Biochemist: How does a nanobody grip a largely helical surface where greasy side chains lie among polar and charged ones? The target is a class I SAM-dependent methyltransferase from Caballeronia, possibly just one domain.

Target: MSWTAGYNNSVAYTTGFYQEQSPTYLNACLVMQRVAPPSIEKFTYCELGFGQGLTSLILAATHPQGDFYACDFNPVHVLAAASIRDEAKLSNLTLPENSFGELAQGKVELPMFDYITMHGIISWISDETRAQIVQFLKRYLKPGGVVQVSYNAMPGLAQVLPLRRSRRGYA

Starting nanobody: QVQLQESGGGLVQPGGSLRLSCAASGSISSKNVMGWYRQAPGKQREPVAISFNTGVTLYAEPVKGRFTISRDNAQNKVYLQMNSLKPEDTAVYYCWLVQVGGAEASWGQGTQVTVSS

Structure prediction before any mutation:
């Protein structure tokens, strides 16, 4: 299993809060593109490669109507974020302890997602891990769901991809 | 609709202390996440201390045990007590806030902290 191979090279991109990953920001971008966004009143959201987890932790704390999930390559990150989640009493954040491979194969019961976001990971991970992310998107992205991909740690390079289940257009 | 103004920065010797203040004005929700970020020259802005709306606080590893975040909700202020300061703490410190339903974080203009002999 090689899902830890890119973690150390990616550490800098995962140390902050990235507002470009927020549902409200993403919906504003979609409206400007004249695309109907997911409802902000109740939604499901997954971050892939969350690092220290600040984005998901803060989004869960500030969007109580959202059902948040966050997945990471490094189990140390998952345990650390879970400790913070539990101290902060965030009942709307689920942190699966499974590898991306296990999640992509459907070995864990997860909902379909309105939003799936990735900040700064896709350029730094193995081809195997990239393929697992594509499998994850195919399995769990709702029709009309939104994928956001950023290709570096700088917040200004995020992309918003309004992907439907029946289309192929992932990052 | 939210303006943040930092104060309390300055020049201090290694081992010294400073207390940063941030006054928030405008439409402020009772449910928010507040904190402090810093940016050293040539580096990306990084989190220093975060106060969740439940009262839970988080500190970056380099400042743990030396810095304390606190807040006064009646005056809409957040503070950063910075003790045992080191030259590597030299940076512009930014107050930061995200509110319930907010699309973006609000940022202050920053206050300079310089730790040197």
């Amino acid at each position: 299993m090689s899902w830890t191979a890119g973690y150390n090279n990616s550490v800098a991109y995962t140390t902050g809060f990235y507002q470009e990953q927020s549902p409200t920001y993403l919906n504003a971008c979609l409206v400007m593109q004249r695309v109907a966004p997911p409802s902000i009143e109740k939604f499901t959201y997954c971050e892939l490669g969350f690092g220290q987890g600040l984005t998901s932790l803060i989004l869960a704390a500030t969007h109580p109507q959202g059902d948040f999930y966050a997945c990471d390559f490094n189990p140390v990150h998952v345990l650390a974020a879970a400790s913070i989640r539990d101290e902060a009493k965030l009942s709307n954040l689920t942190l699966p302890e499974n590898s991306f491979g296990e999640l992509a194969q459907g070995k864990v019961e997860l909902p379909m997602f309105d939003y799936i976001t990735m900040h700064g990971i896709i350029s730094w991970i193995s081809d195997e891990t990239r393929a697992q992310i594509v499998q994850f998107l195919k399995r769990y992205l709702k029709p009309g769901g939104v994928v956001q991909v950023s290709y570096n740690a700088m917040p200004g390079l995020a992309q918003v991809l309004p992907l439907r289940r029946s289309r192929r257009g992932y990052a | 609709q939210v303006q943040l103004q930092e104060s309390g920065g300055g020049l201090v010797q290694p081992g010294g202390s400073l207390r940063l203040s941030c006054a928030a004005s405008g439409s402020i929700s009772s449910k928010n996440v507040m904190g402090w970020y810093r940016q050293a020259p040539g580096k990306q802005r990084e989190p220093v201390a975060i106060s969740f709306n439940t009262g839970v606080t988080l500190y970056a590893e380099p400042v743990k045990g030396r810095f304390t975040i606190s807040r006064d909700n009646a005056q809409n202020k957040v503070y950063l007590q910075m003790n045992s300061l080191k030259p590597e703490d030299t940076a512009v410190y930014y107050c930061w806030l995200v509110q319930v339903g907010g699309a973006e974080a609000s940022w202050g203009q920053g206050t300079q902290v310089t730790v040197s002999s």

Structural biologist: It has to cover the greasy groups without stranding polar ones away from water. All structures and binding effects here are computed predictions, not measurements. Numbering runs sequentially along each chain and follows no antibody scheme. Each mutant is made from, and compared with, the best design so far, the template.

Biochemist: What does changing the binder's glycine 102 to alanine do?

Structural biologist: Gly102, in CDR3, grazes target Thr24. Predicted binding is stronger, and this mutant becomes the template. Alanine still only brushes Thr24, so contacts don't explain the gain; perhaps it stiffens the loop.

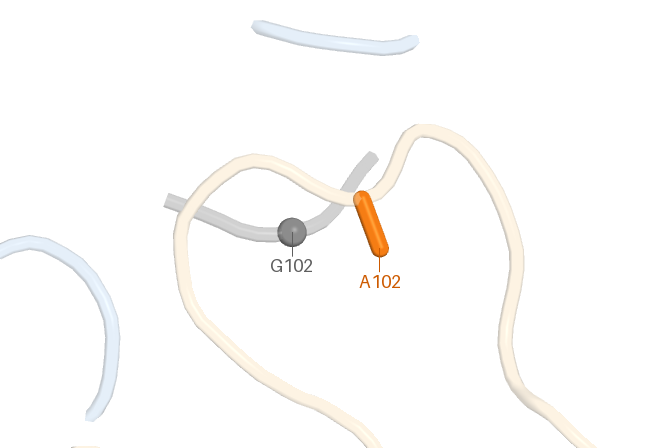
Glycine 102 to alanine, with no target residue near enough to draw; close-ups show old side chains gray, new ones orange and target residues blue. Throughout, dashed lines are the polar contacts of just the one model drawn; the description keeps to bonds found in a majority of the models.

Biochemist: And leucine 58 to glycine, in CDR2?

Structural biologist: Leu58 rests against target Ile84. The modelled interface deteriorates sharply. No reliable pose emerges, but removing the side chain probably uncovers a nonpolar patch.

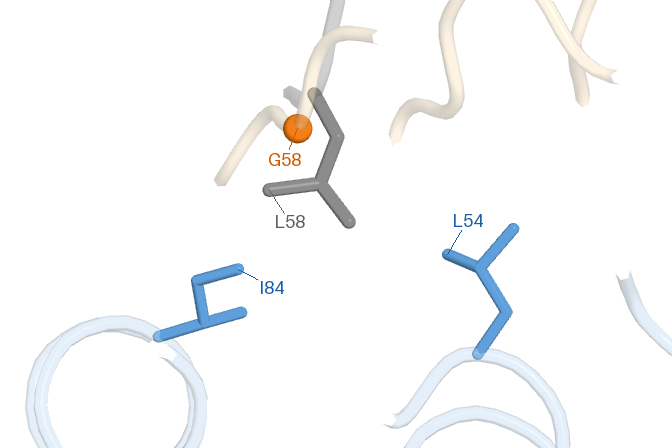
Leucine 58 to glycine, with target Leu54 and Ile84.

Biochemist: What about leucine 58 to phenylalanine?

Structural biologist: The same Ile84 contact is at stake. The change is predicted to be tolerated, with no advantage, so leucine stays. The ring meets target Gln52 and Leu54 instead, apparently an even trade.

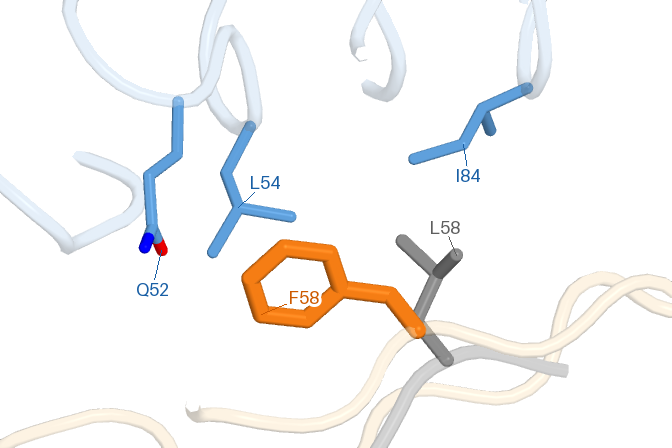
Leucine 58 to phenylalanine, with target Gln52, Leu54 and Ile84.

Biochemist: How does valine 100 to leucine fare?

Structural biologist: Val100, in CDR3, touches target Thr62. This is a predicted gain, and it joins Ala102 in the template. Leucine keeps Thr62 and adds target His63, probably through its longer reach.

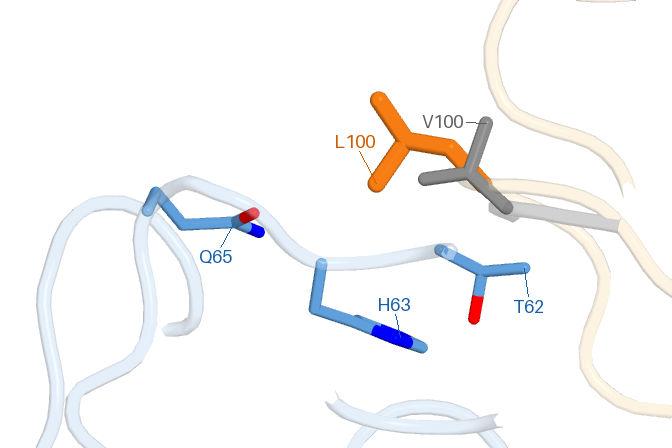
Valine 100 to leucine, with target Thr62, His63 and Gln65.

Biochemist: Valine 56 to lysine?

Structural biologist: Val56, in CDR2, lies against target Glu87 and Ala88. Predicted binding is far weaker. There is no dependable pose to inspect; despite the nearby glutamate, a long, charged side chain may not fit.

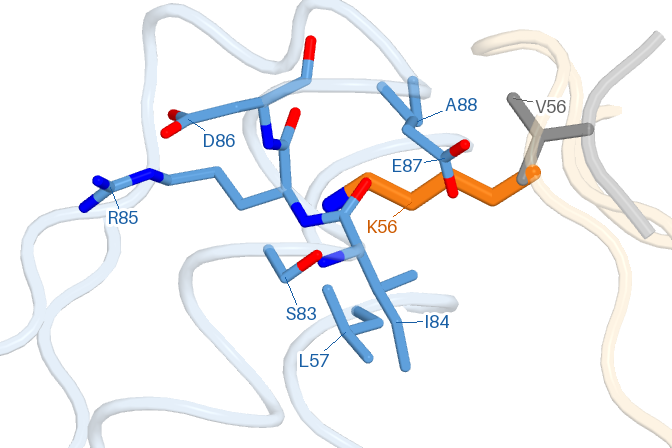
Valine 56 to lysine, laid onto the template's pose, with target residues including Ile84, Glu87 and Ala88.

Biochemist: In CDR1, what about asparagine 32 to aspartate?

Structural biologist: Asn32 only skims target Thr62. Predicted binding is essentially unchanged, and the template stands. Aspartate finds no lasting partner. Binder Val33 gains target Thr62, binder Asn53 hydrogen-bonds to target Ala61's backbone, and binder Phe52 exchanges target Ile58 for Ala88. These shifts seem to bring no net benefit.

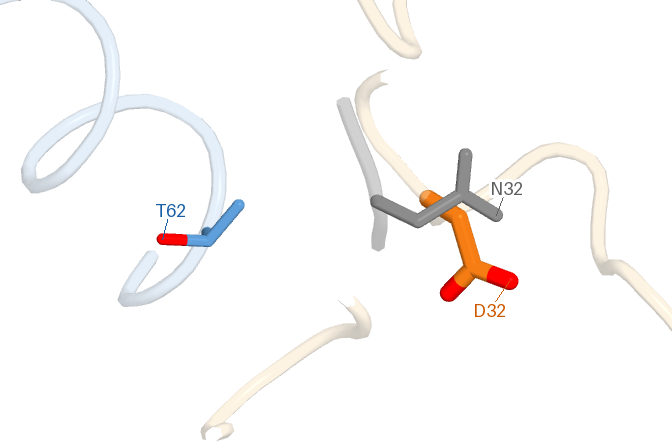
Asparagine 32 to aspartate, with target Thr62.

Biochemist: And leucine 58 to asparagine?

Structural biologist: In the current template, Leu58 touches target Trp3 and Ile84. The change is predicted to weaken binding. Asparagine meets target Leu54, binder Tyr37 gains a hydrogen bond to target Phe17's backbone, and binder Phe52 reaches Ile84. Taken with glycine and phenylalanine, this suggests position 58 needs nonpolar bulk.

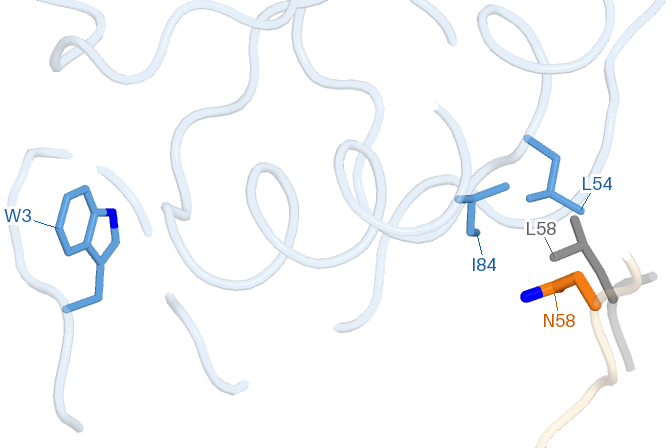
Leucine 58 to asparagine, with target Trp3, Leu54 and Ile84.

Biochemist: Next door, tyrosine 59 to glycine?

Structural biologist: Tyr59 makes only glancing contact with target Trp3. The result is a predicted loss. Glycine has no stable contact, the nanobody shifts, and its Phe52 leaves target Ile58. Tyrosine may help hold CDR2 in shape.

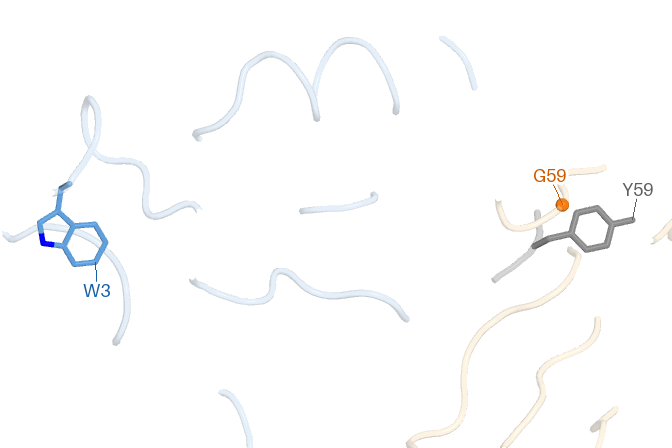
Tyrosine 59 to glycine, with target Trp3.

Biochemist: What happens with isoleucine 50 to tryptophan?

Structural biologist: Ile50, in CDR2, sits against target Trp3 and Leu54. The change is predicted to be severely damaging. The mutant has no convincing placement, plausibly because the indole is too large for the space.

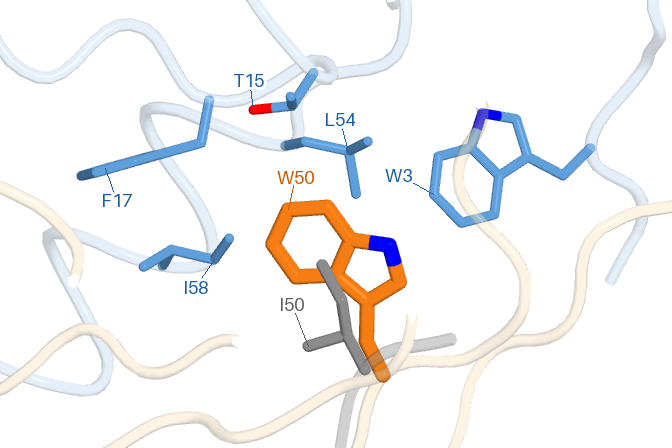
Isoleucine 50 to tryptophan, with target residues including Trp3, Phe17 and Leu54.

Biochemist: And valine 33 to isoleucine?

Structural biologist: Val33, in CDR1, contacts target Ile58. Here the predicted loss is large. Isoleucine keeps Ile58 and adds target Thr62, but binder Phe52 loses Ile58 and binder Trp96 loses target Phe17. One extra carbon seems to disturb the neighbouring rings.

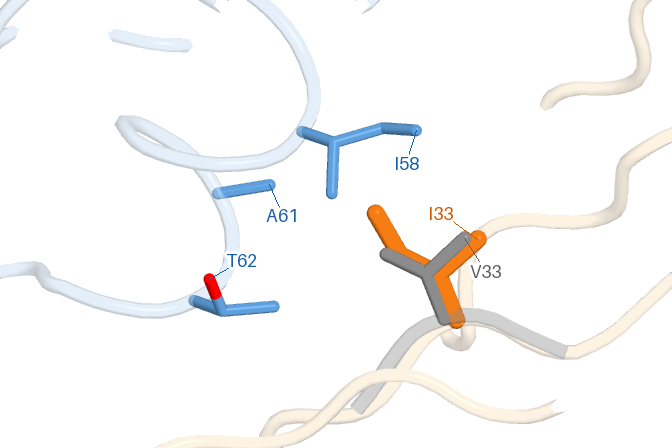
Valine 33 to isoleucine, with target Ile58, Ala61 and Thr62.

Biochemist: Tryptophan 96 to valine?

Structural biologist: Trp96, in CDR3, spans target Phe17 and Ile58. Predicted binding is much weaker. No trustworthy pose remains; valine is presumably too short to bridge those hydrophobic residues.

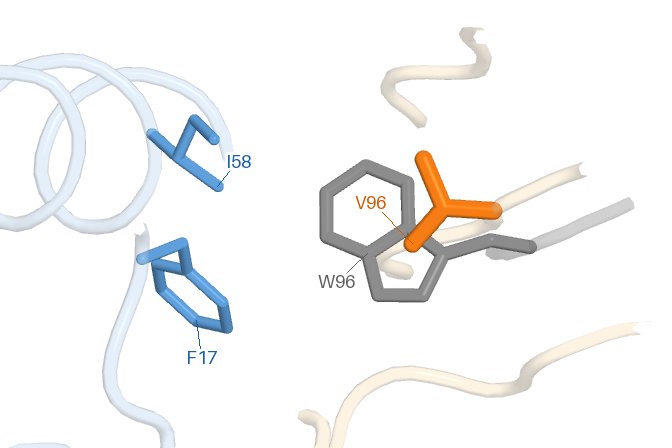
Tryptophan 96 to valine, with target Phe17 and Ile58.

Biochemist: What does leucine 100 to isoleucine do?

Structural biologist: Leu100 lies against target Thr62 and His63. The modelled interface deteriorates, so leucine stays. Isoleucine touches target Pro64 instead. Like valine, it branches next to the backbone, which may suit this spot less well.

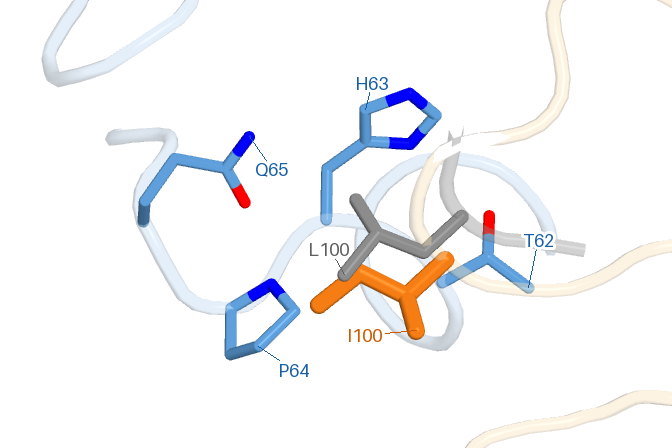
Leucine 100 to isoleucine, with target Thr62, His63, Pro64 and Gln65.

Biochemist: And phenylalanine 52 to isoleucine?

Structural biologist: Phe52, in CDR2, covers target Leu57, Ile58 and Ala61. Replacing it this way is predicted to weaken binding. Isoleucine merely brushes Ala61, suggesting that this helical surface needs the ring's breadth.

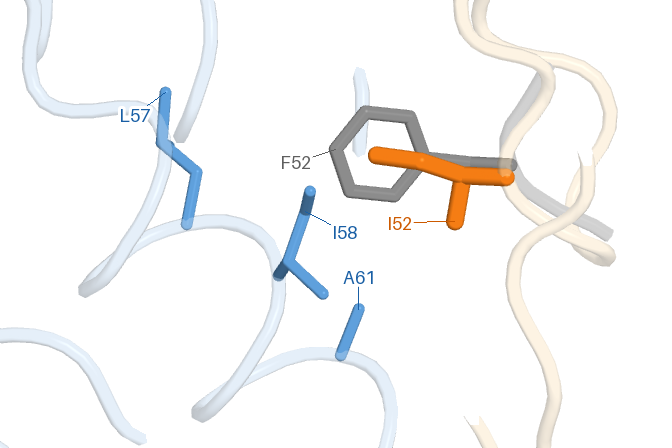
Phenylalanine 52 to isoleucine, with target Leu57, Ile58 and Ala61.

Biochemist: How about valine 98 to phenylalanine?

Structural biologist: Val98, in CDR3, touches target Phe17 and Ile58 in the template. The modelled interface improves greatly, and the change is kept. Phenylalanine holds both contacts and adds target Leu59 and Thr62, while binder Ala103 gains target Tyr25. The ring probably fills space that valine leaves empty.

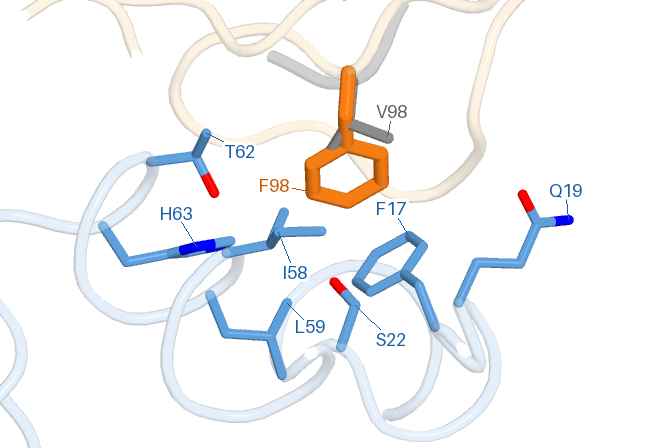
Valine 98 to phenylalanine, with target residues including Phe17, Ile58, Leu59 and Thr62.

Biochemist: And valine 56 to alanine?

Structural biologist: Val56 still rests on target Glu87 and Ala88. Predicted binding is about the same, so the template keeps valine. Alanine preserves both contacts, binder Phe52 reaches Ala88, and binder Thr54 hydrogen-bonds to that residue's backbone. A small, uncharged side chain appears sufficient.

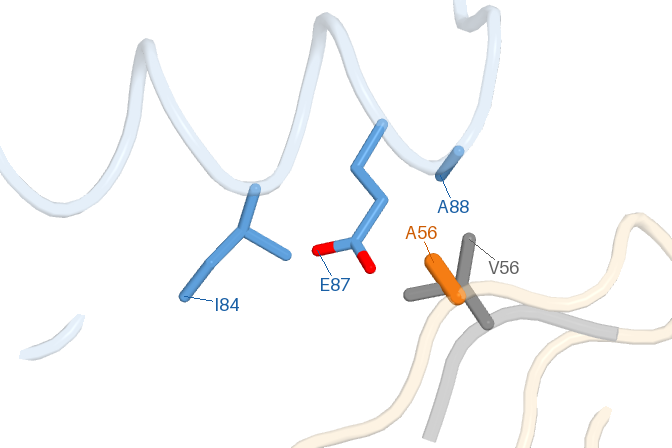
Valine 56 to alanine, with target Ile84, Glu87 and Ala88.

Biochemist: Which design comes out best overall?

Structural biologist: The one combining glycine 102 to alanine, valine 100 to leucine and valine 98 to phenylalanine. Its predicted binding is far stronger than the starting nanobody's, and its interface is modelled with confidence.

Final nanobody: QVQLQESGGGLVQPGGSLRLSCAASGSISSKNVMGWYRQAPGKQREPVAISFNTGVTLYAEPVKGRFTISRDNAQNKVYLQMNSLKPEDTAVYYCWLFQLGAAEASWGQGTQVTVSS

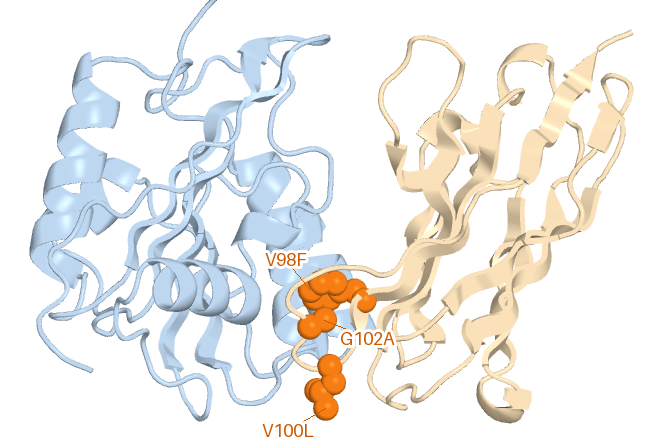
The final complex, with the target pale blue, the binder pale orange and side chains that differ from the start as orange spheres.

Biochemist: So what does this target want from a binder?

Structural biologist: The predictions favor aromatic rings around target Ile58: binder Trp96 and Phe98, which also meet target Phe17, and binder Phe52, which extends over target Leu57 and Ala61. Elsewhere on the binder, they favor nonpolar bulk at 58, a small side chain at 56, leucine at 100 and alanine over glycine at 102. In the final model, binder Leu100 rests on target Pro64, and the CDR3 backbone serves the polar groups, hydrogen-bonding to target Gln19, Ser22, Thr24 and Thr62.

They disfavor enlarging the binder's Val33 or Ile50, putting lysine at 56, making 58 tiny or polar, and trading the rings at 52 or 96 for smaller aliphatic groups. They also favor keeping binder Tyr59, even though it hardly meets the target.